# Substitutions in a minibinder against a bacterial NUDIX domain-containing protein

The target was a bacterial NUDIX domain-containing protein, modelled with this sequence: MNEPAAKPVRDSHCSSCGAAFATAGWPRTCPSCGTTAYRNPLPVAVALLPVRDAQGTGLTVITRTNDPLPGGIALPGGFVDGAETWQHAVVRELREETGITARQQDVRLVDARSSPDGHLLLFGLLPEHAAAGLPPSAPTDETAGRHTLRAAADLCFPLHTAVVRNWFAGRYS

The starting design was this 65-residue minibinder: HPRVDYFFREDGTVLQGLAEALKRTLADGDPELYEQFLAAIAEGPESPDPKEDLFRRIHEKYVSF

Predicted structure:
């Protein structure tokens, strides 16, 4: 009897012992080892860094080079590691993607949003930086560069777009 | 229809930054899905049931982290 190999389905098996789950609900209990699995949202840290120059204040954004959405314009950000605070993830991702250094104790939570992917986005606002003090924009492994967004615009992620619109409207004072 | 709501503004226009990024990604990587995507955004948010499935597939493969 030849059955085709089952295609991988996310969360179809217990992460502790490898046994298949019999049911689709959440939370689900492994029938073999008794471990209960939960479908927790994954936290994403997103940086809002205002930059001031002679033209006024705008927001730091990056051009993505990696999946998802290479070529898209986004706020700096990424997943929070289990070994760090979300504020540390904000400043770590900012530095990795833009070269800009900031202090995690200066991060202020201004918005939190759920994505249809089951992610929880935490938007950390940083104190304004002067453009003259920033390092030169340079490509990184994850970005083609950074620039300053001068007015609300549609970014490649809708939840970034919503928060950017709020910032330019003065809603995060 | 969470994916349809994710792709369109309240006035029925597509979010431009998302749409432009997806056009670049799909044109090279998935021409059949690209044509379906173009048709769906040109139509707008009407007939959301088939668009929800299409946008879910696009989102899971090309937009999700």
């Amino acid at each position: 009897m030849n059955e085709p190999a089952a295609k991988p389905v996310r969360d179809s098996h217990c992460s502790s012992c490898g046994a298949a789950f019999a049911t689709a609900g959440w939370p689900r209990t492994c029938p073999s080892c008794g471990t209960t699995a939960y479908r927790n949202p994954l936290p994403v840290a997103v940086a809002l860094l205002p930059v001031r120059d002679a033209q006024g204040t705008g927001l730091t954004v990056i051009t993505r080079t990696n999946d998802p959405l290479p070529g898209g314009i986004a706020l700096p950000g990424g997943f929070v590691d289990g070994a760090e605070t979300w504020q540390h993830a904000v400043v770590r991702e900012l530095r990795e993607e833009t070269g800009i250094t900031a202090r995690q104790q200066d991060v202020r939570l201004v918005d939190a949003r759920s994505s249809p992917d089951g992610h929880l986005l935490l938007f950390g606002l940083l104190p304004e930086h002067a453009a003259a003090g920033l390092p030169p924009s340079a490509p990184t492994d994850e970005t083609a560069g950074r620039h300053t967004l001068r007015a609300a615009a549609d970014l490649c992620f809708p939840l970034h777009t919503a928060v950017v619109r709020n910032w330019f409207a003065g809603r995060y004072s | 229809h969470p994916r349809v709501d994710y792709f369109f503004r309240e006035d029925g226009t597509v979010l431009q930054g998302l749409a432009e990024a997806l056009k670049r990604t799909l044109a090279d990587g998935d021409p059949e899905l690209y044509e379906q995507f173009l048709a769906a955004i040109a139509e707008g948010p009407e007939s959301p049931d088939p668009k929800e499935d299409l946008f879910r597939r696009i989102h899971e493969k090309y937009v999700s982290f």

Every structure and outcome here came from computation, and none was measured in an experiment.

## R3P+R24Y

With the starting design as the baseline, R3P+R24Y lowered predicted affinity for the target. The binder's R3, in helix 1, had rested on target P116, while its R24, in helix 2, had hydrogen-bonded to the backbone of target G71. This candidate could not be placed reliably on the target. Proline may have disturbed the helix, but neither substitution could be blamed alone, and both were dropped.

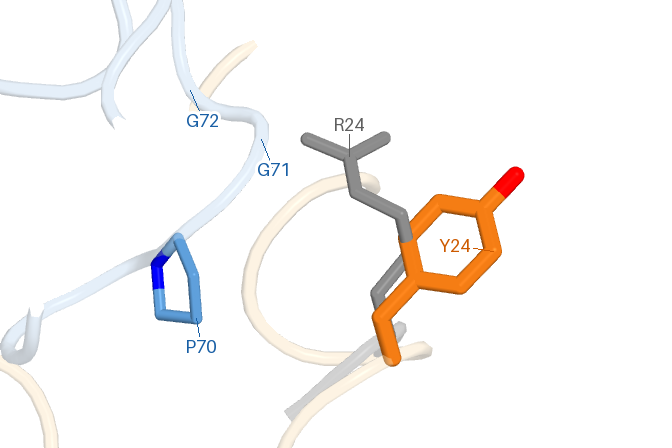
R24Y is shown with target P70, G71 and G72, with the old side chain gray, the new one orange and the target's residues blue. Only one of the repeated predictions is pictured each time, with dashes for its possible hydrogen bonds; only those that persist from model to model count as bonds in the text.

## R3Y

Here R3Y raised predicted binding greatly. Where arginine had only leaned on target P116, tyrosine lay against both P116 and D117 and hydrogen-bonded to their backbone. A flat ring with a hydroxyl plausibly suited this stretch, which offered a proline surface beside accessible backbone. The gain came even though binder L18 lost target C156 and binder R24 let go of target G71. This candidate became the baseline.

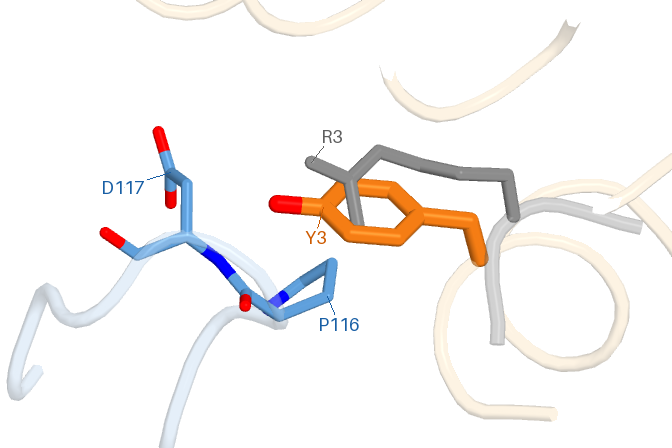
R3Y is shown beside target P116 and D117.

## Y6W

When Y6W was introduced, the modelled complex was much weaker. In helix 1, binder Y6 had touched target P116, P158 and L159. Tryptophan kept those neighbours and added target S115, and binder R24 regained its hold on target G71. So the contacts alone did not explain the loss, although the larger ring may have fitted awkwardly between the prolines. Tyrosine stayed.

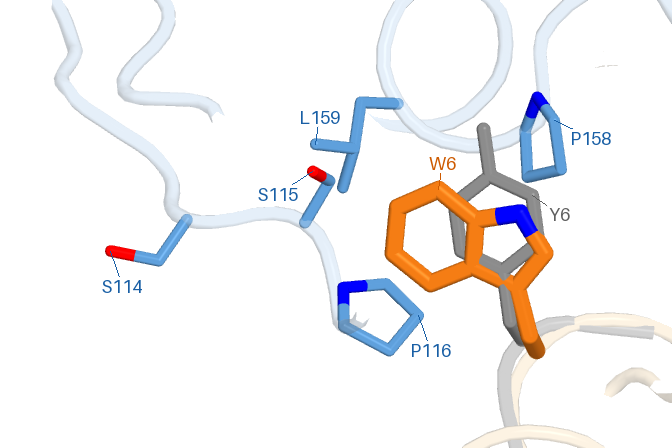
Y6W is shown among target S114, S115, P116, P158 and L159.

## Y6V

Carrying Y6V, the binder was predicted to bind the target less readily. Valine still met target P116 and P158 but fell short of L159, and binder Y3 no longer lay against target D117. A small, branched side chain probably could not replace the broad face that tyrosine offered the prolines. The baseline was unchanged.

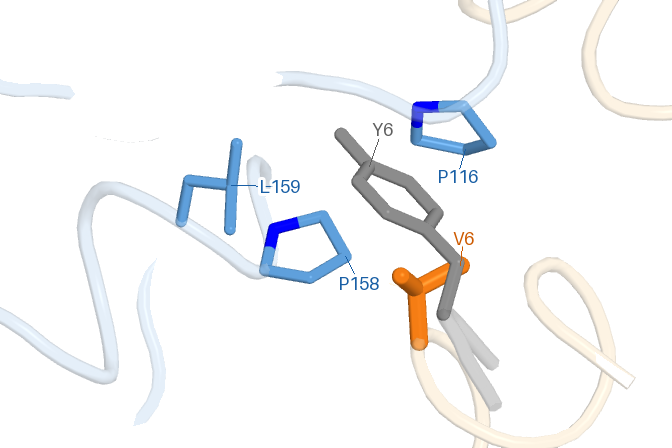
Y6V is shown with target P116, P158 and L159.

## T25W

For the binder in complex with the target, T25W was computed to be a strongly affinity-reducing change. Binder T25, in helix 2, had only grazed target L69 and P70. With tryptophan, no trustworthy arrangement of the complex emerged, so a lack of room for the bulky ring was only a possible explanation. Threonine was kept.

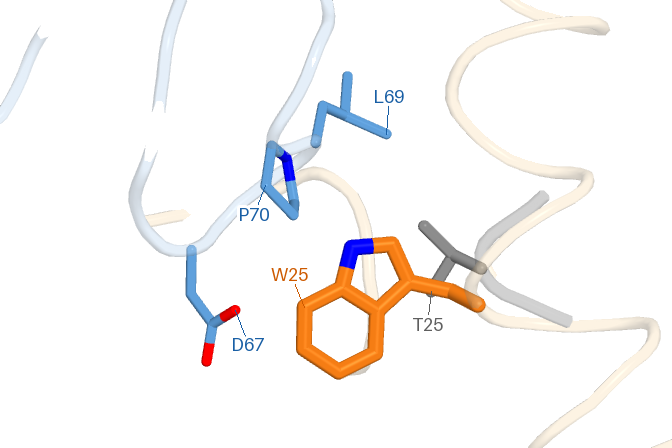
T25W is shown near target D67, L69 and P70.

## D28R

Predicted binding improved after D28R. The aspartate in binder helix 2 had made no lasting contact, and arginine merely brushed target P70. Elsewhere, binder R24 recovered its hydrogen bond to target G71, while binder Y6 lost target L159, and target D117 lost its packing with binder Y3 and its hydrogen bond with binder S64. These mixed shifts gave no clear explanation, though a more positive helix may have suited the region around target D67. D28R joined the baseline.

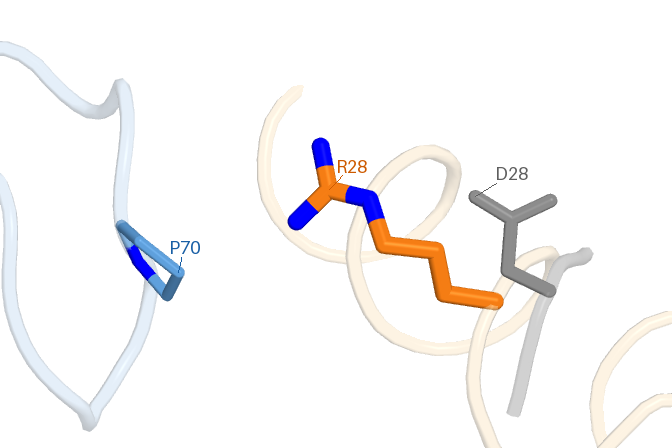
D28R is shown with target P70.

## L15K

Against that baseline, L15K raised predicted affinity. In the binder loop before helix 2, lysine lay against target P158 just as leucine had. Binder Y3 regained packing and a hydrogen bond with target D117, and binder S64 formed a backbone hydrogen bond with target H119. Lysine's carbon chain could cover the proline while leaving its charge in water, so the benefit may have been indirect. The substitution was carried forward.

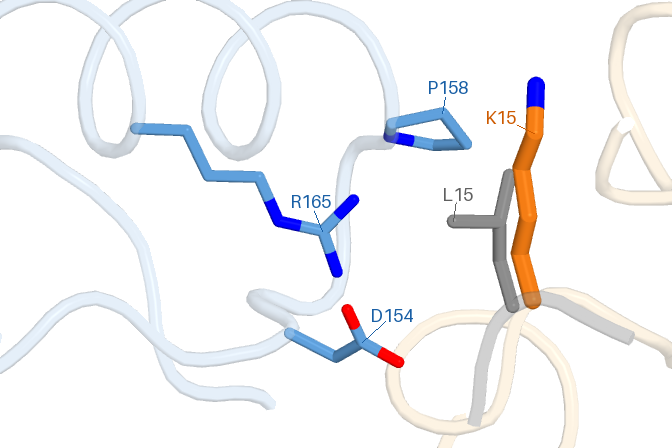
L15K is shown with target D154, P158 and R165.

## Y6L

Here Y6L lowered predicted binding sharply. Leucine touched target P116 and P158, as tyrosine did in the baseline, but its surroundings shifted. The binder's Y3, K15 and H59 lost their packing against target D117, P158 and P116, respectively. New contacts from binder P2 to target P116 and from binder S64 to target D117 evidently did not compensate. Tyrosine was retained, its ring perhaps helping to seat the neighbouring residues.

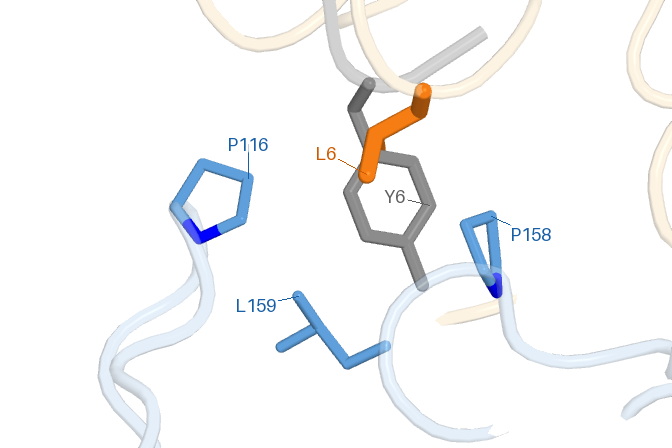
Y6L is shown beside target P116, P158 and L159.

## Y6M

When Y6M was introduced, the predicted complex was far weaker. Methionine also reached target P116 and P158, with the same surrounding gains and losses as leucine, plus a contact between binder L18 and target L69. A flexible hydrophobic chain thus did not stand in for tyrosine either, which suggested that this position depended on a particular shape. The baseline stood.

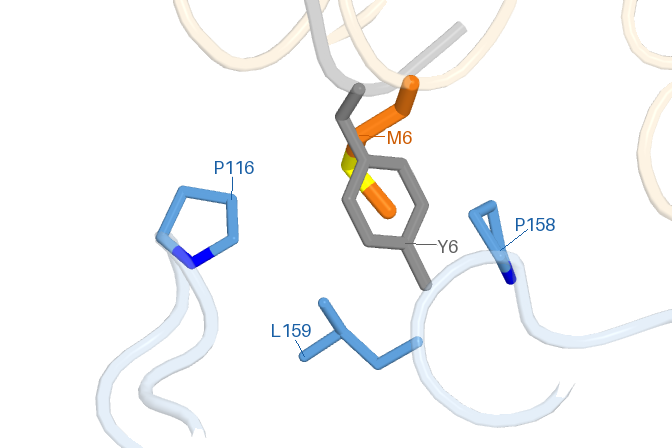
Y6M is shown with target P116, P158 and L159.

## G29K+F65M

With G29K+F65M, the binder was expected to bind the target more readily. In helix 2, binder G29 had had no stable partner, whereas lysine formed a salt bridge with target D67. At the binder's C-terminus, methionine kept phenylalanine's contacts with target P68 and F79 but gave up V44 and F157. Binder S64 gained a hydrogen bond to target D117 and lost its backbone bond to H119, and binder H59 slipped off target P116.

The new charge pair was an appealing explanation, but neither substitution was tested alone. Both entered the baseline.

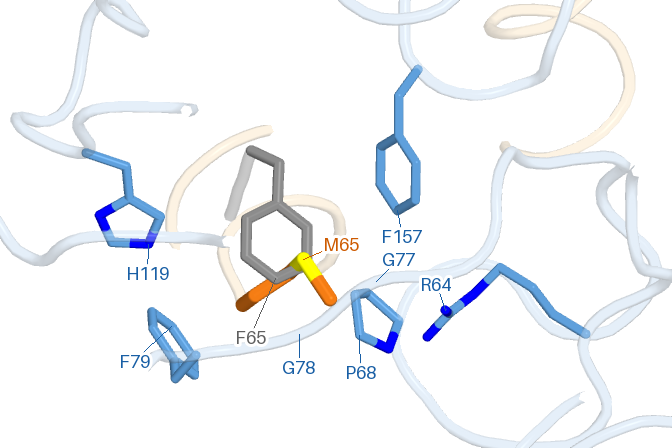
F65M is shown, with the old binder laid onto the new pose, among target R64, P68, G77, G78, F79, H119 and F157.

## K15R

In the modelled complex, K15R was an essentially affinity-neutral change. Arginine in this binder loop rested on target P158 as lysine had, while the adjacent binder Q16 lost its backbone hydrogen bond to target D154. Both side chains offered a long stem and a positive tip, which probably made them interchangeable here. Lysine stayed.

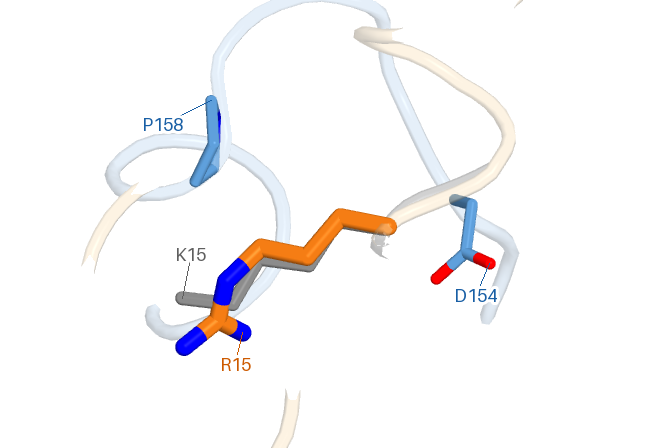
K15R is shown beside target D154 and P158.

## Y62W

Predicted binding deteriorated severely after Y62W. Binder Y62, in helix 4, had made only glancing contact with target P68 and L69, and the tryptophan candidate had no dependable placement. The larger ring may have crowded that target loop or upset the binder's own packing. Light contact had been no guarantee of spare room, and the substitution was dropped.

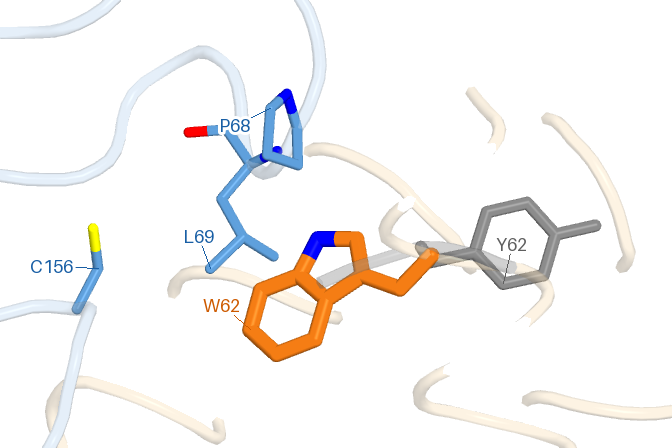
Y62W is shown, with the variant laid onto the earlier design's pose, near target P68, L69 and C156.

## G17I+V63L

Relative to the baseline, G17I+V63L greatly lowered predicted affinity. In helix 2, binder G17 had skimmed target D154, L155 and C156, and isoleucine now pressed against them, while binder Q16 lost its backbone hydrogen bond to target D154. In helix 4, leucine kept valine's contact with target L69 but lost F157. Added bulk may have held the binder away at either site, and the effects could not be separated. Neither substitution was kept.

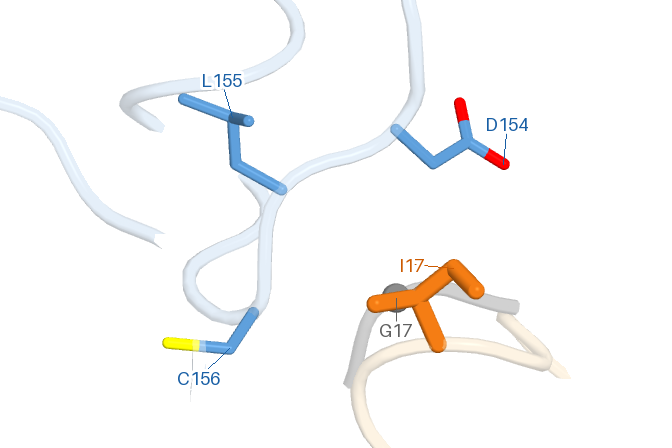
G17I is shown with target D154, L155 and C156.

## K15M

Here K15M kept predicted binding about steady. Methionine in the binder loop preserved the contact with target P158 and also reached T161, to no evident benefit. A positive charge therefore seemed unnecessary. Lysine, arginine and methionine all had a long, flexible stem, which may have suited this spot better than leucine's branched shape. The baseline kept lysine.

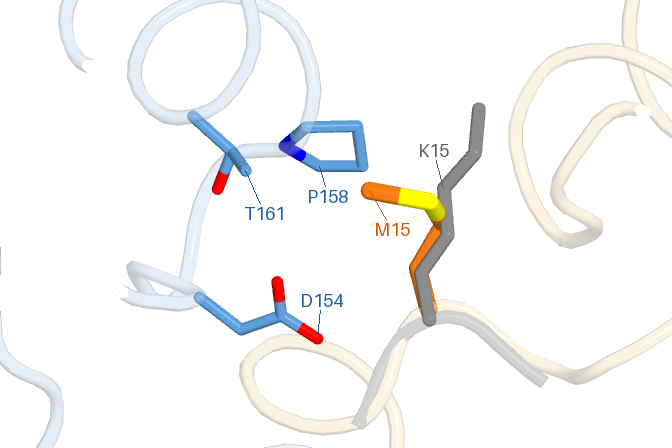
K15M is shown with target D154, P158 and T161.

## Y3D

When Y3D was introduced, the computed complex was weaker. Binder Y3 had covered target P116 and hydrogen-bonded to its backbone, but aspartate held no persistent contact. Binder H59 picked up target P116, while binder V63 lost target F157. Aspartate was probably too short and polar to do the ring's job, and its charge may have been unwelcome near target D117. Tyrosine remained.

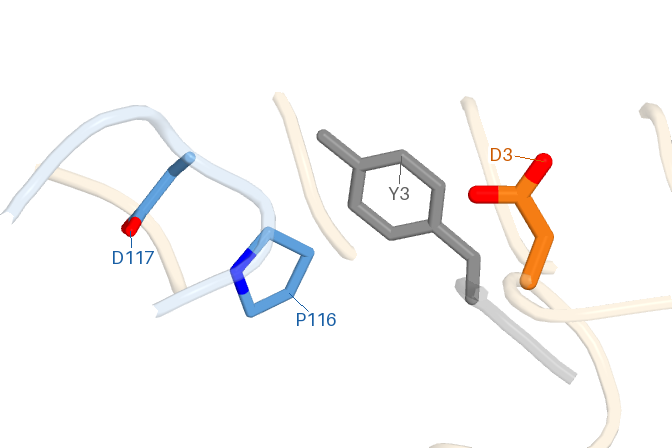
Y3D is shown beside target P116 and D117.

## V63I

Bearing V63I, the binder was predicted to bind the target much as before. Isoleucine in helix 4 kept valine's contacts with target L69 and F157, although binder Q16 lost its backbone hydrogen bond to target D154. This hydrophobic patch apparently accepted a slightly larger beta-branched side chain without rewarding it. Valine was retained.

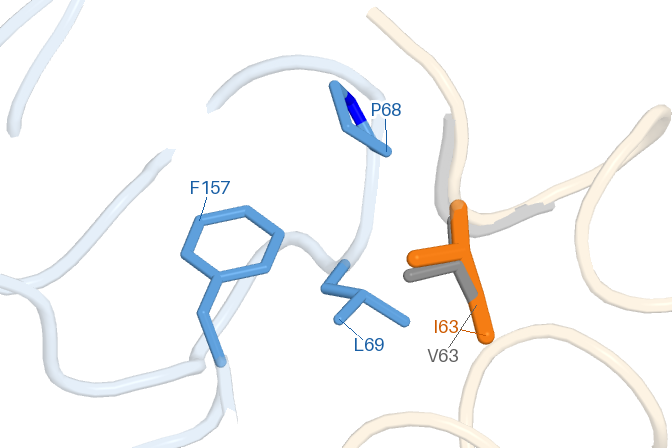
V63I is shown among target P68, L69 and F157.

## H59F+K61E

For the modelled complex, H59F+K61E was roughly affinity-neutral. Both positions lay in binder helix 4. Phenylalanine added target P116 to histidine's contact with D117, and glutamate replaced a like-charge encounter with target K7 by a salt bridge. Meanwhile, binder Q16 lost its backbone hydrogen bond to target D154. The attractive-looking contacts may have been worth little, or gains and costs may have cancelled. The baseline did not change.

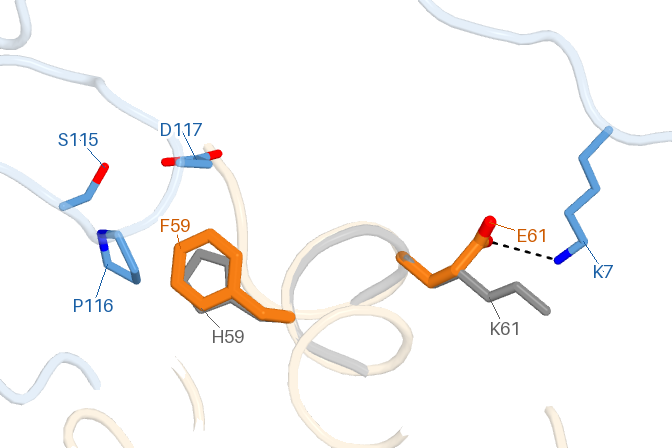
H59F+K61E is shown with target K7, S115, P116 and D117.

## E46R

Predicted binding remained comparable after E46R. This binder loop position had no sustained contact with the target as either glutamate or arginine, so the charge reversal was probably too remote to matter. It was not carried forward.

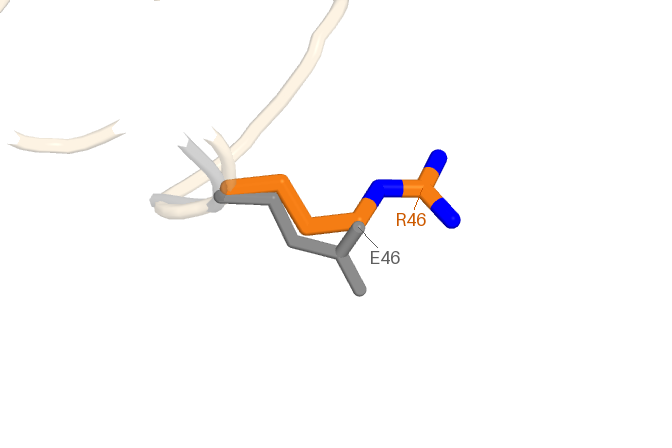
E46R is shown with no target residue close enough to be drawn.

## The final design and what the predictions favored

The best design overall carried R3Y+L15K+D28R+G29K+F65M. Its predicted binding was far better than that of the starting design, and its interface was modelled with confidence.

Its sequence was: HPYVDYFFREDGTVKQGLAEALKRTLARKDPELYEQFLAAIAEGPESPDPKEDLFRRIHEKYVSM

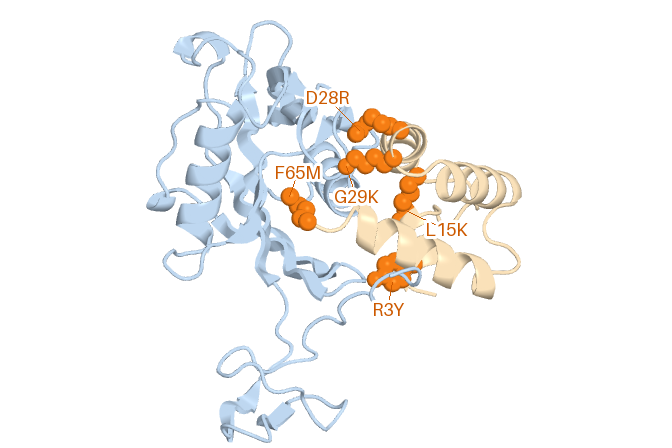
The whole final complex is shown with the target pale blue, the binder pale orange and the side chains that differ from the start as orange spheres.

So what did this target want? Most clearly, the predictions favored tyrosines at binder positions 3 and 6. The first covered target P116 and hydrogen-bonded to its backbone, and the second spanned target P116 and P158. Beside target P158, binder position 15 did best with a long, flexible side chain, charged or not.

Along binder helix 2, the predictions favored arginine over aspartate at position 28. They also favored K29, paired with target D67, in combination with binder M65 against target P68 and F79. Binder position 63 accepted valine or isoleucine against target L69 and F157.

Other contacts completed the modelled interface but were never tested singly. Binder L18 met target P158, and binder A21 and L22 met target L69. Polar links ran from binder R9 and Q16 to target D154, from binder R24 to target G71, and from binder S64 to target D117 and H119.

On the binder, the predictions argued against aspartate at position 3, every replacement tried for Y6, tryptophan at the lightly touching positions 25 and 62, and the pairs R3P+R24Y and G17I+V63L. They favored side chains that matched the local shape of the target, and extra bulk or extra contacts alone were no reliable route to tighter predicted binding.